# A minibinder against a staphylococcal UPF0302 protein

The target was a UPF0302 domain-containing protein from Staphylococcus.

Target sequence: MFEETLDYAKKSFIEYLLFRYPFKSRISVWILNYLKSDRDFLNHIHFVDQIVPGHPTLEMSISHSSQHAIRYTDNNVTLIDSNAIFNTILQNDCHVDIKIHFPNSKYRDQRLDHLLLYQLLNAHHDKGYLHDVYDIEISQSVKRYLIHYLKSQIDLTLMMNEKQQFQYFSKLLNTIQFKEYE

Its site was largely helical, and the 73-residue binder met it with the first two of its three helices.

Starting binder: NRRRRRIKREVLRRAYNVFEEFLASDSNIDENSFPEWFLDLIDDNIDEFLEIEDDDDELDEFILDLIRAALEQ

This is the structural model for those sequences.
């Protein structure tokens, strides 16, 4: 099911974004092209549906969104100037979350939802990202697969005595099972 | 190579500022596709950029020359 690496999946998604959507600010197009150009950059970015407080976050808006065209936040520092943001991204190889603001807040992009799920399973097992599960659209067949997969991963973390990963996968499984009837 | 990555980042930073000035004077450029092919152009000319990496004026001039040459095609 996941034959591609996560960094290739992120590259492919960025290519899709640039083709599919017009951005409010030109700098977003430059940053996305920069980020997709190197595996090291791709490994340090994480797309989110929900902004995680305390994470360095780059927000990018699609045309006609009511949000700022671009915004970078790291702890108590907020940047809205295109040159300052670009310089910050170019100078840092540090982790950054990326939030895309679509014009309609209820709109779900299926390619994004798939990437969000892939990241939840295979990247940074950070509990802060688990809120993304609530709104991701998952088909019934994918949901059954995920439940089986997660139960196997939980058993493995128990055998390996990996307490943090056990807690992460257990919370992910519970969240997936809970969202079924909203 | 770390040095090649550094000069590529510096050139891209400079190109963004140069490109904005050029865009203001010429509306024929496809602003959505320019960064992608310019990244390729940097890779194709990386050795030349490395030779002049310490001279800001030469960097800016070479970036402009590359953009102009590419747009004439």
């Amino acid at each position: 099911m996941f034959e591609e690496t996560l960094d290739y999946a992120k590259k492919s998604f960025i290519e899709y974004l640039l083709f599919r959507y017009p951005f409010k600010s030109r700098i977003s197009v430059w940053i996305l092209n920069y980020l997709k150009s190197d595996r090291d950059f791709l490994n340090h970015i994480h797309f989110v549906d929900q902004i995680v407080p305390g994470h360095p976050t780059l927000e990018m808006s699609i045309s006609h969104s009511s949000q700022h065209a671009i915004r970078y936040t790291d702890n108590n520092v907020t940047l809205i100037d295109s040159n300052a943001i670009f310089n910050t991204i170019l100078q840092n190889d540090c982790h950054v979350d990326i939030k895309i603001h679509f014009p309609n807040s209820k709109y779900r992009d299926q390619r994004l939802d798939h990437l969000l799920l892939y990241q939840l399973l295979n990247a940074h097992h950070d509990k802060g990202y688990l809120h993304d599960v609530y709104d991701i659209e998952i088909s019934q067949s994918v949901k059954r697969y995920l439940i089986h997969y997660l139960k196997s991963q939980i058993d493995l973390t128990l055998m390996m005595n990996e307490k943090q990963q056990f807690q992460y996968f257990s919370k992910l499984l519970n969240t997936i099972q809970f969202k079924e009837y909203e | 190579n770390r040095r090649r990555r550094r000069i590529k980042r510096e050139v891209l930073r400079r190109a963004y500022n140069v490109f904005e000035e050029f865009l203001a004077s010429d509306s024929n450029i496809d602003e959505n596709s320019f960064p992608e092919w310019f990244l390729d152009l940097i890779d194709d000319n990386i050795d030349e950029f490395l030779e002049i990496e310490d001279d800001d004026d030469e960097l800016d001039e070479f970036i402009l020359d590359l953009i102009r040459a590419a747009l004439e095609q």

On the target, the site included the aromatic Trp30, Tyr34 and Phe86, the aliphatic Ile27 and Leu90, and the charged Arg26, Lys36, Asp38, Asp40 and Asp93. All structures and binding effects described here were computed, and none was measured. Each variant was compared with the parent sequence, meaning the best design up to that point.

## Around target Arg26 and Trp30

The first variant changed binder glutamate 20 to aspartate and leucine 39 to aspartate. Glu20 had formed a salt bridge with target Arg26, and Leu39 had packed on target Asn33. When these swaps entered the parent sequence, predicted binding was greatly weakened, and no reliable complex emerged. Aspartate may have been too short for the bridge, or too polar to replace leucine.

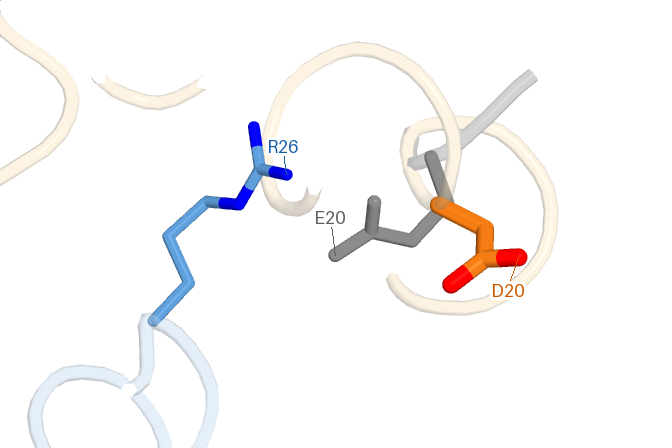
Glutamate 20 to aspartate by target Arg26, laid onto the parent pose, with the old side chain gray, the new one orange and the target blue. In every panel, a dashed line is a polar contact in that particular model; the description keeps to bonds found in a majority of the models.

Next, binder arginine 13, which lay against target Asn87 and Leu90, went to aspartate, and phenylalanine 19, against target Trp30, went to tryptophan. With these swaps, the modelled binder held the target far less firmly and had no dependable pose. Aspartate lacks arginine's long stem for packing, and the larger ring may have crowded Trp30.

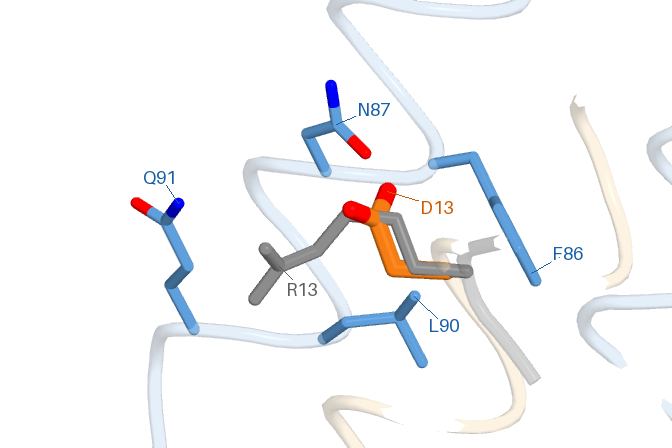
Arginine 13 to aspartate, with target Phe86, Asn87, Leu90 and Gln91.

Binder glutamate 20 to glutamine, at the bridge to target Arg26, was paired with phenylalanine 34 to tyrosine, beside target Trp30. The pair was predicted to hurt binding, and the pose became uncertain. Both swaps roughly preserved shape, suggesting that the lost charge or the added hydroxyl mattered.

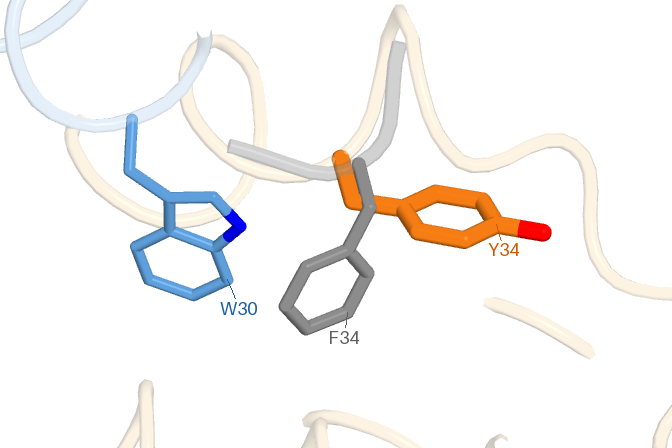
Phenylalanine 34 to tyrosine, with target Trp30.

## The first helix and its neighbours

Another variant changed binder arginine 13 to glutamate and tyrosine 16 to lysine. Arg13 had touched target Asn87 and Leu90, while Tyr16 had packed on target Ile27, Trp30 and Phe86. This sequence was predicted to bind much more loosely, with no trustworthy placement. Lysine would have brought a charge among nonpolar groups, though the charge reversal at 13 may also have contributed.

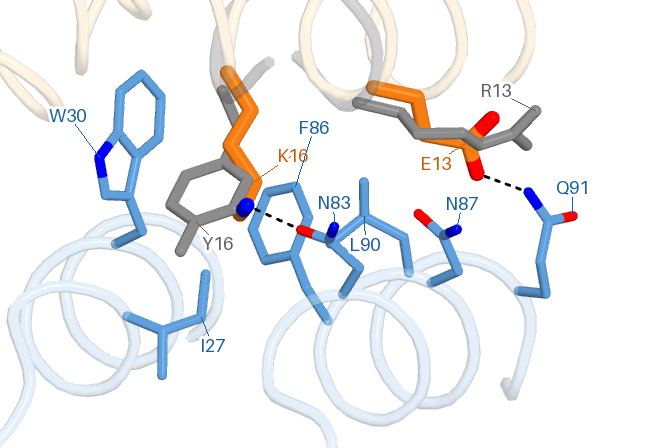
Tyrosine 16 to lysine and arginine 13 to glutamate, with target Ile27, Trp30, Phe86, Asn87 and Leu90.

Binder leucine 12 to isoleucine came with proline 35 to glutamine and glutamate 36 to tyrosine. Leu12 had touched target Trp30, Tyr34 and Phe86, Pro35 had touched target Trp30 and Asn33, and Glu36 had bridged to target Lys36. The result was a predicted loss for binding, without a well-defined complex. A polar glutamine may have suited the tryptophan poorly, but the three effects could not be separated.

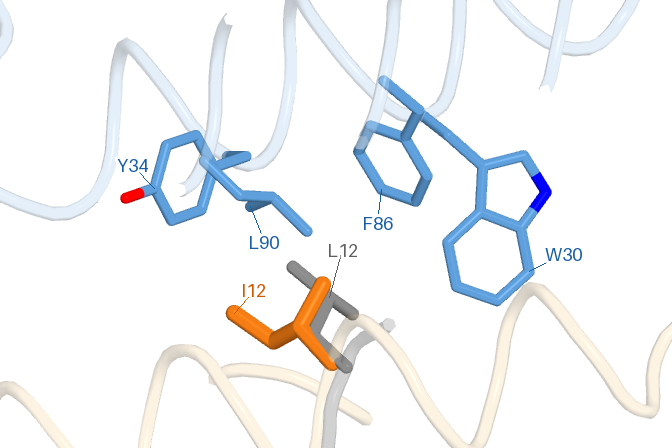
Leucine 12 to isoleucine, with target Trp30, Tyr34, Phe86 and Leu90.

Binder arginine 9 then went to glutamate, and glutamate 31 to leucine. Arg9 had hydrogen bonded to target Tyr34, packed on it and Phe41, and bridged to Asp93; Glu31 had bridged to target Arg26. The computed effect on binding was about neutral, so the parent stayed. Glu9 kept only the hydrogen bond, and Leu31 merely grazed target Val29. Binder Arg5 left target Asp38 and Asp40 for Asp93, and binder Asn32 gained a hydrogen bond to the backbone of target Leu18, perhaps compensating.

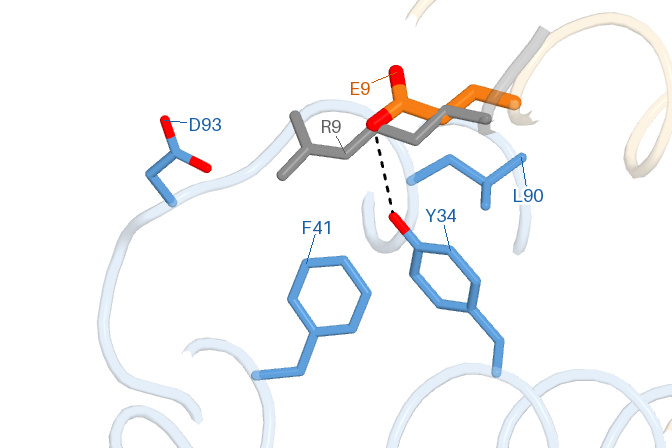
Arginine 9 to glutamate, with target Tyr34, Phe41, Leu90 and Asp93.

Two binder residues that packed on target Trp30 were changed together, leucine 12 to aspartate and phenylalanine 19 to glutamine. Once these swaps were introduced, predicted binding weakened sharply and the binder could not be placed reliably. Polar groups probably covered the aromatic surface poorly, since burying them costs their contacts with water.

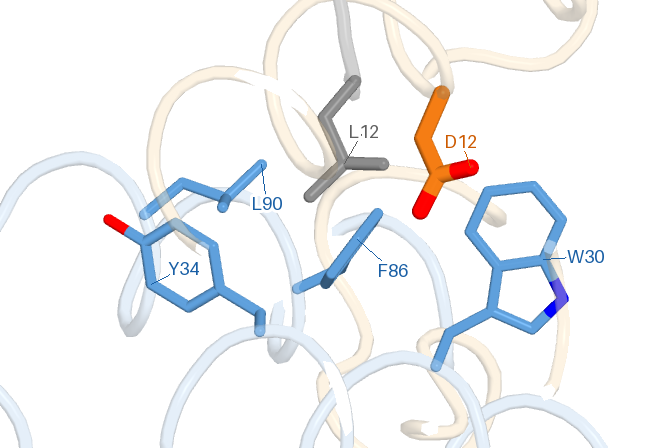
Leucine 12 to aspartate, laid onto the parent pose, with target Trp30, Tyr34, Phe86 and Leu90.

Binder tyrosine 16 to glutamine was combined with asparagine 32 to glutamine. Tyr16 had rested on target Ile27, Trp30 and Phe86, whereas Asn32 had only brushed target Val29 and Asn33. With this pair, the binder was expected to hold the target far less firmly, and its position was unresolved. Losing the well-packed ring seemed the likelier cause.

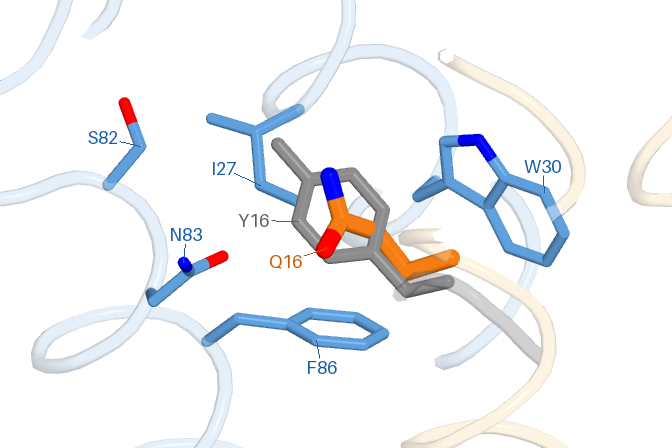
Tyrosine 16 to glutamine, with target Ile27, Trp30, Asn83 and Phe86.

Binder phenylalanine 19, on target Trp30, went to leucine, and leucine 39, on target Asn33, went to methionine. Evaluation predicted that these swaps hurt binding badly, and it gave no convincing complex. Both positions stayed hydrophobic, so shape apparently mattered too, perhaps the flat face of phenylalanine.

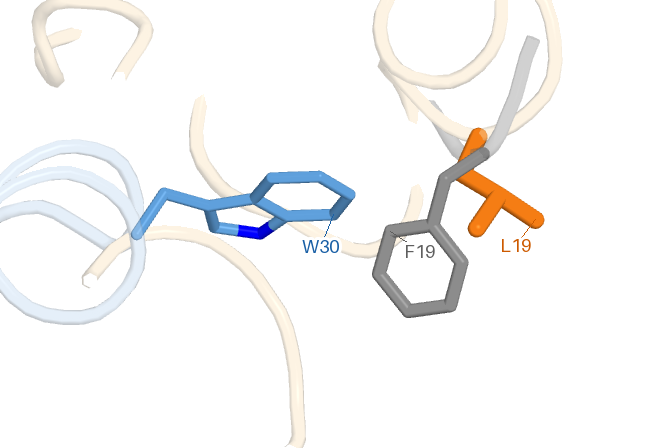
Phenylalanine 19 to leucine, laid onto the parent pose, with target Trp30.

The next variant changed binder arginine 9 to lysine, leucine 12 to isoleucine and leucine 23 to tyrosine. On the target, Arg9 had reached Tyr34, Phe41 and Asp93, Leu12 had touched Trp30, Tyr34 and Phe86, and Leu23 had touched Arg26. This sequence was predicted to bind much more tightly and became the parent.

Lys9 hydrogen bonded to the backbone of target Leu90, Ile12 packed on target Trp30 and Leu90, and Tyr23 made no lasting contact. Binder Phe19 now also touched target Arg26, and binder Asn32 gained a backbone hydrogen bond to target Asn33, while binder Arg5 lost its bridge to target Asp38. These contacts did not readily explain so large a gain. Isoleucine 12 had also appeared in a weaker variant, so the credit belonged to the combination.

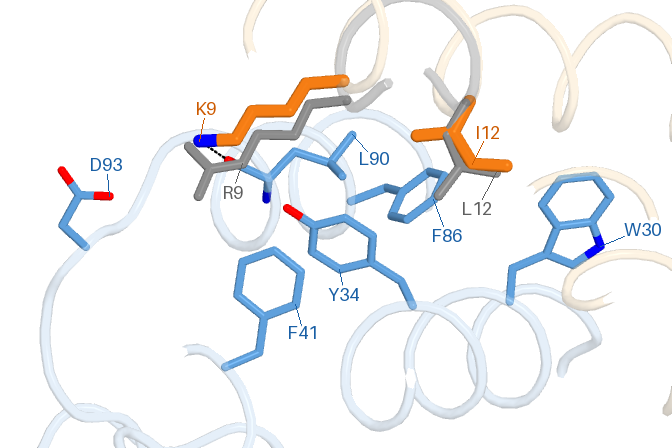
Arginine 9 to lysine and leucine 12 to isoleucine, with target Trp30, Tyr34, Phe41, Phe86, Leu90 and Asp93.

Binder isoleucine 12, on target Trp30 and Leu90, next went to lysine, and proline 35, on target Trp30 and Asn33, went to alanine. This was a heavy predicted loss, leaving no credible pose. Like aspartate earlier, lysine probably put a charge where nonpolar packing was needed, and alanine offered little surface.

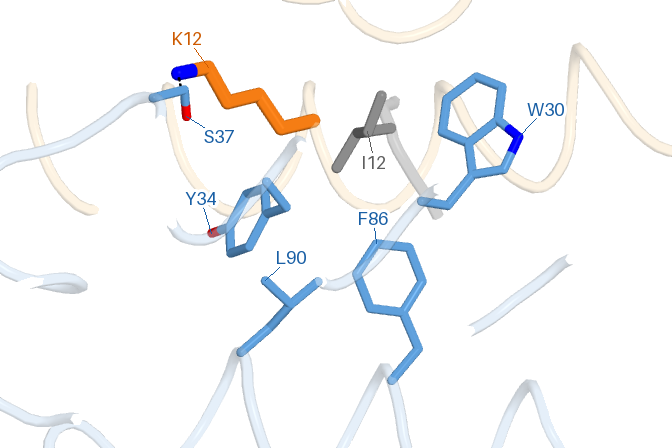
Isoleucine 12 to lysine, with target Trp30, Tyr34, Phe86 and Leu90.

Binder lysine 9 to arginine accompanied tyrosine 16 to glutamine and asparagine 32 to arginine. Lys9 had bonded to the backbone of target Leu90, Tyr16 had covered target Ile27, Trp30 and Phe86, and Asn32 had bonded to target Leu18 and Asn33. The computed effect was strongly unfavorable, and the docking was uncertain. Arginine 9 had been compatible with the starting complex, so suspicion fell on the missing ring or the bulky Arg32.

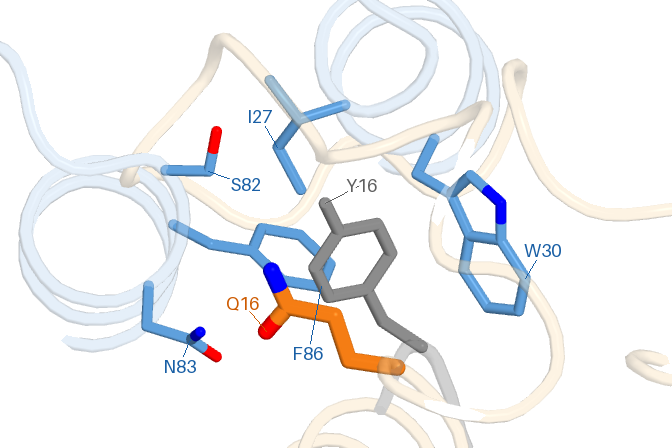
Tyrosine 16 to glutamine, laid onto the parent pose, with target Ile27, Trp30 and Phe86.

## The second helix and the adjoining surface

Binder asparagine 32, hydrogen bonded to target Leu18 and Asn33, went to glutamine. Leucine 39, by then only skimming target Asn33, Tyr34 and Ser37, went to isoleucine. When these swaps were introduced, predicted binding improved, and both were carried forward.

Gln32 kept the bond to the Leu18 backbone, and Ile39 packed on Asn33 and Tyr34, possibly because its branched shape fitted more closely. Binder Arg5 regained its bridge to target Asp38, although binder Ile12 lost its packing on target Trp30 and Leu90. Glutamine 32 was evidently tolerable, which pointed to Tyr16 in the earlier pairing.

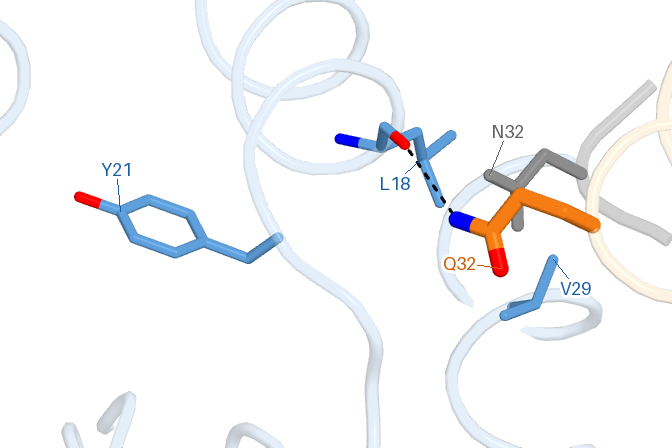
Asparagine 32 to glutamine, with target Leu18, Tyr21 and Val29.

Binder tyrosine 16 to glutamine returned, with leucine 66 to valine and glutamine 73 to alanine. Of the three old residues, only Tyr16 had made steady contact, with target Ile27, Trp30 and Phe86. The modelled binder held the target much less firmly and found no settled position. This implicated the ring most directly, although Leu66 might have supported the binder's own fold.

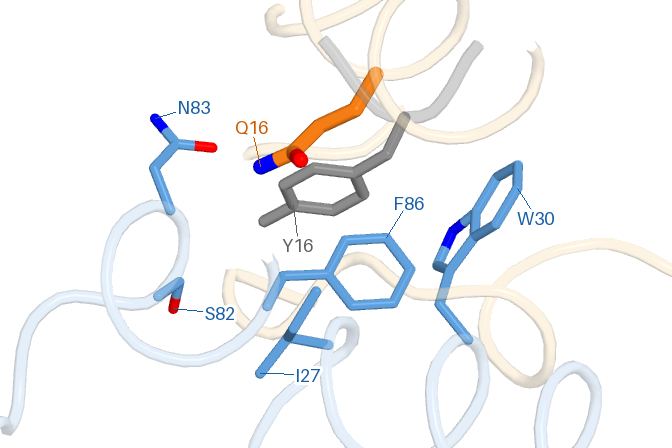
Tyrosine 16 to glutamine, laid onto the parent pose, with target Ile27, Trp30, Ser82, Asn83 and Phe86.

One variant changed binder glutamate 20 to glutamine, glutamate 31 to alanine and glutamate 36 to isoleucine. The first two had bridged to target Arg26 and the third to target Lys36. Together they were predicted to hurt binding severely. Gln20 scarcely reached Arg26, Ala31 packed on it, and Ile36 lay on target Asn33. All three bridges were gone, as was binder Gln32's bond to target Leu18. Since Glu31 had been replaced earlier at little net cost, Arg26 probably needed at least one acidic partner.

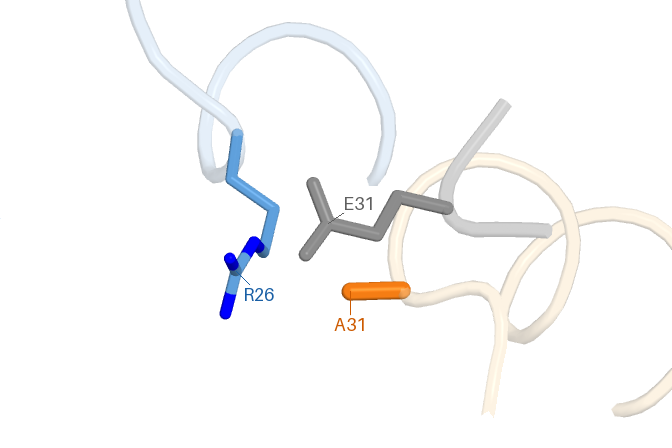
Glutamate 31 to alanine, with target Arg26.

Binder glutamate 20 to proline was joined by glutamate 36 to methionine and isoleucine 39 to valine. The glutamates had paired with target Arg26 and Lys36, and Ile39 had touched target Asn33 and Tyr34. This sequence was expected to bind far more loosely and yielded no reliable model. Besides removing a bridge, proline probably disrupted the first helix, since it lacks a backbone amide hydrogen.

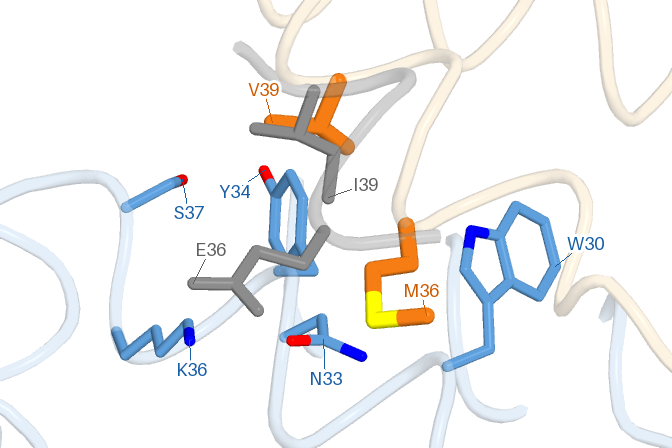
Isoleucine 39 to valine and glutamate 36 to methionine, with target Asn33, Tyr34, Lys36 and Ser37.

Binder proline 35, against target Val29, Trp30 and Asn33, went to valine, and glutamate 36, bridged to target Lys36, went to lysine. The pair was a predicted gain for binding and entered the parent sequence.

Val35 kept all three contacts, while the new lysine hardly touched the target, so that bridge appeared dispensable. Binder Glu31 gained a hydrogen bond to target Trp30, and binder Gln32 packed on target Leu18 and Val29. Binder Ala15 and Ile39 lost contact with target Trp30 and Tyr34, respectively. Valine may have let the second helix settle differently while preserving nonpolar bulk.

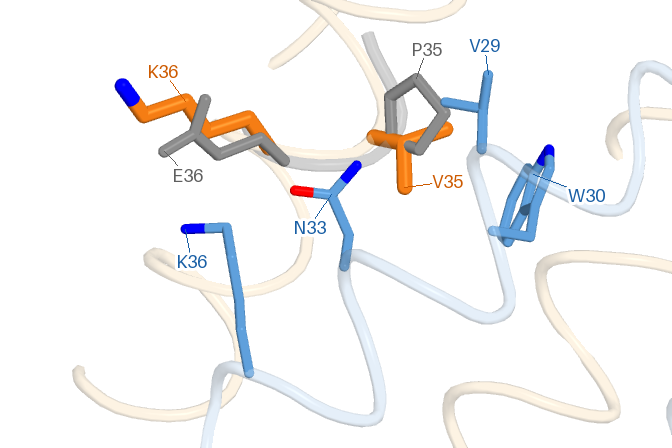
Proline 35 to valine and glutamate 36 to lysine, with target Val29, Trp30, Asn33 and Lys36.

Binder asparagine 17 to histidine came with phenylalanine 19 to isoleucine and glutamate 20 to tryptophan. Asn17 had grazed target Asn83, Phe19 had packed on target Trp30, and Glu20 had bridged to target Arg26. The computed effect was very unfavorable. His17 made no steady contact, Ile19 still touched Trp30, and Trp20 lay against Arg26. Binder Ile12 and Phe38 gained packing on Trp30, but this apparently could not make up for the lost ring and charge.

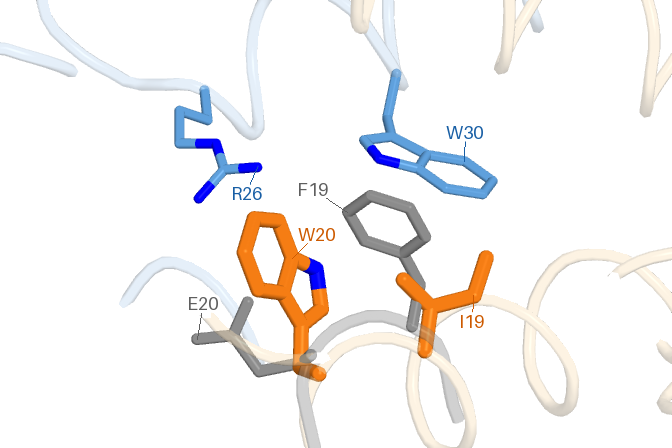
Phenylalanine 19 to isoleucine and glutamate 20 to tryptophan, with target Arg26 and Trp30.

## What the target wants from a binder

The best design was the variant that introduced Val35 and Lys36 into the binder. It also carried Lys9, Ile12, Tyr23, Gln32 and Ile39, and was predicted to bind far better than the start, through a confidently modelled interface.

Final binder: NRRRRRIKKEVIRRAYNVFEEFYASDSNIDEQSFVKWFIDLIDDNIDEFLEIEDDDDELDEFILDLIRAALEQ

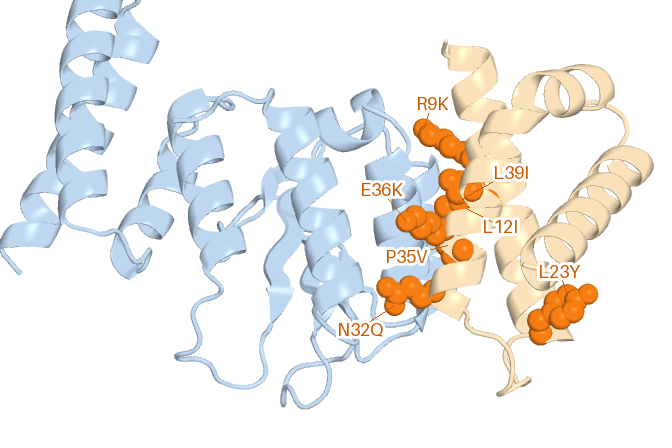
The final complex, with the target pale blue, the binder pale orange and side chains that differ from the start as orange spheres.

The predictions favored nonpolar cover for target Trp30 and its neighbours: aromatic rings at binder positions 16, 19 and 34, and branched hydrophobic side chains at 12, 35 and 39. Around this core they favored glutamate at binder 20 facing target Arg26, supported by the more replaceable Glu31. The best design also set binder Arg5 and Lys9 against target Asp38 and Asp93, Arg13 along target Asn87 and Leu90, and Gln32 against the target Leu18 backbone. A bridge to target Lys36 was not required.

The predictions disfavored charge at binder 12, acids at 13, and every replacement tried for Tyr16, Phe19 or Glu20, even conservative ones. Because swaps always came in groups, these preferences were inferred from recurring patterns.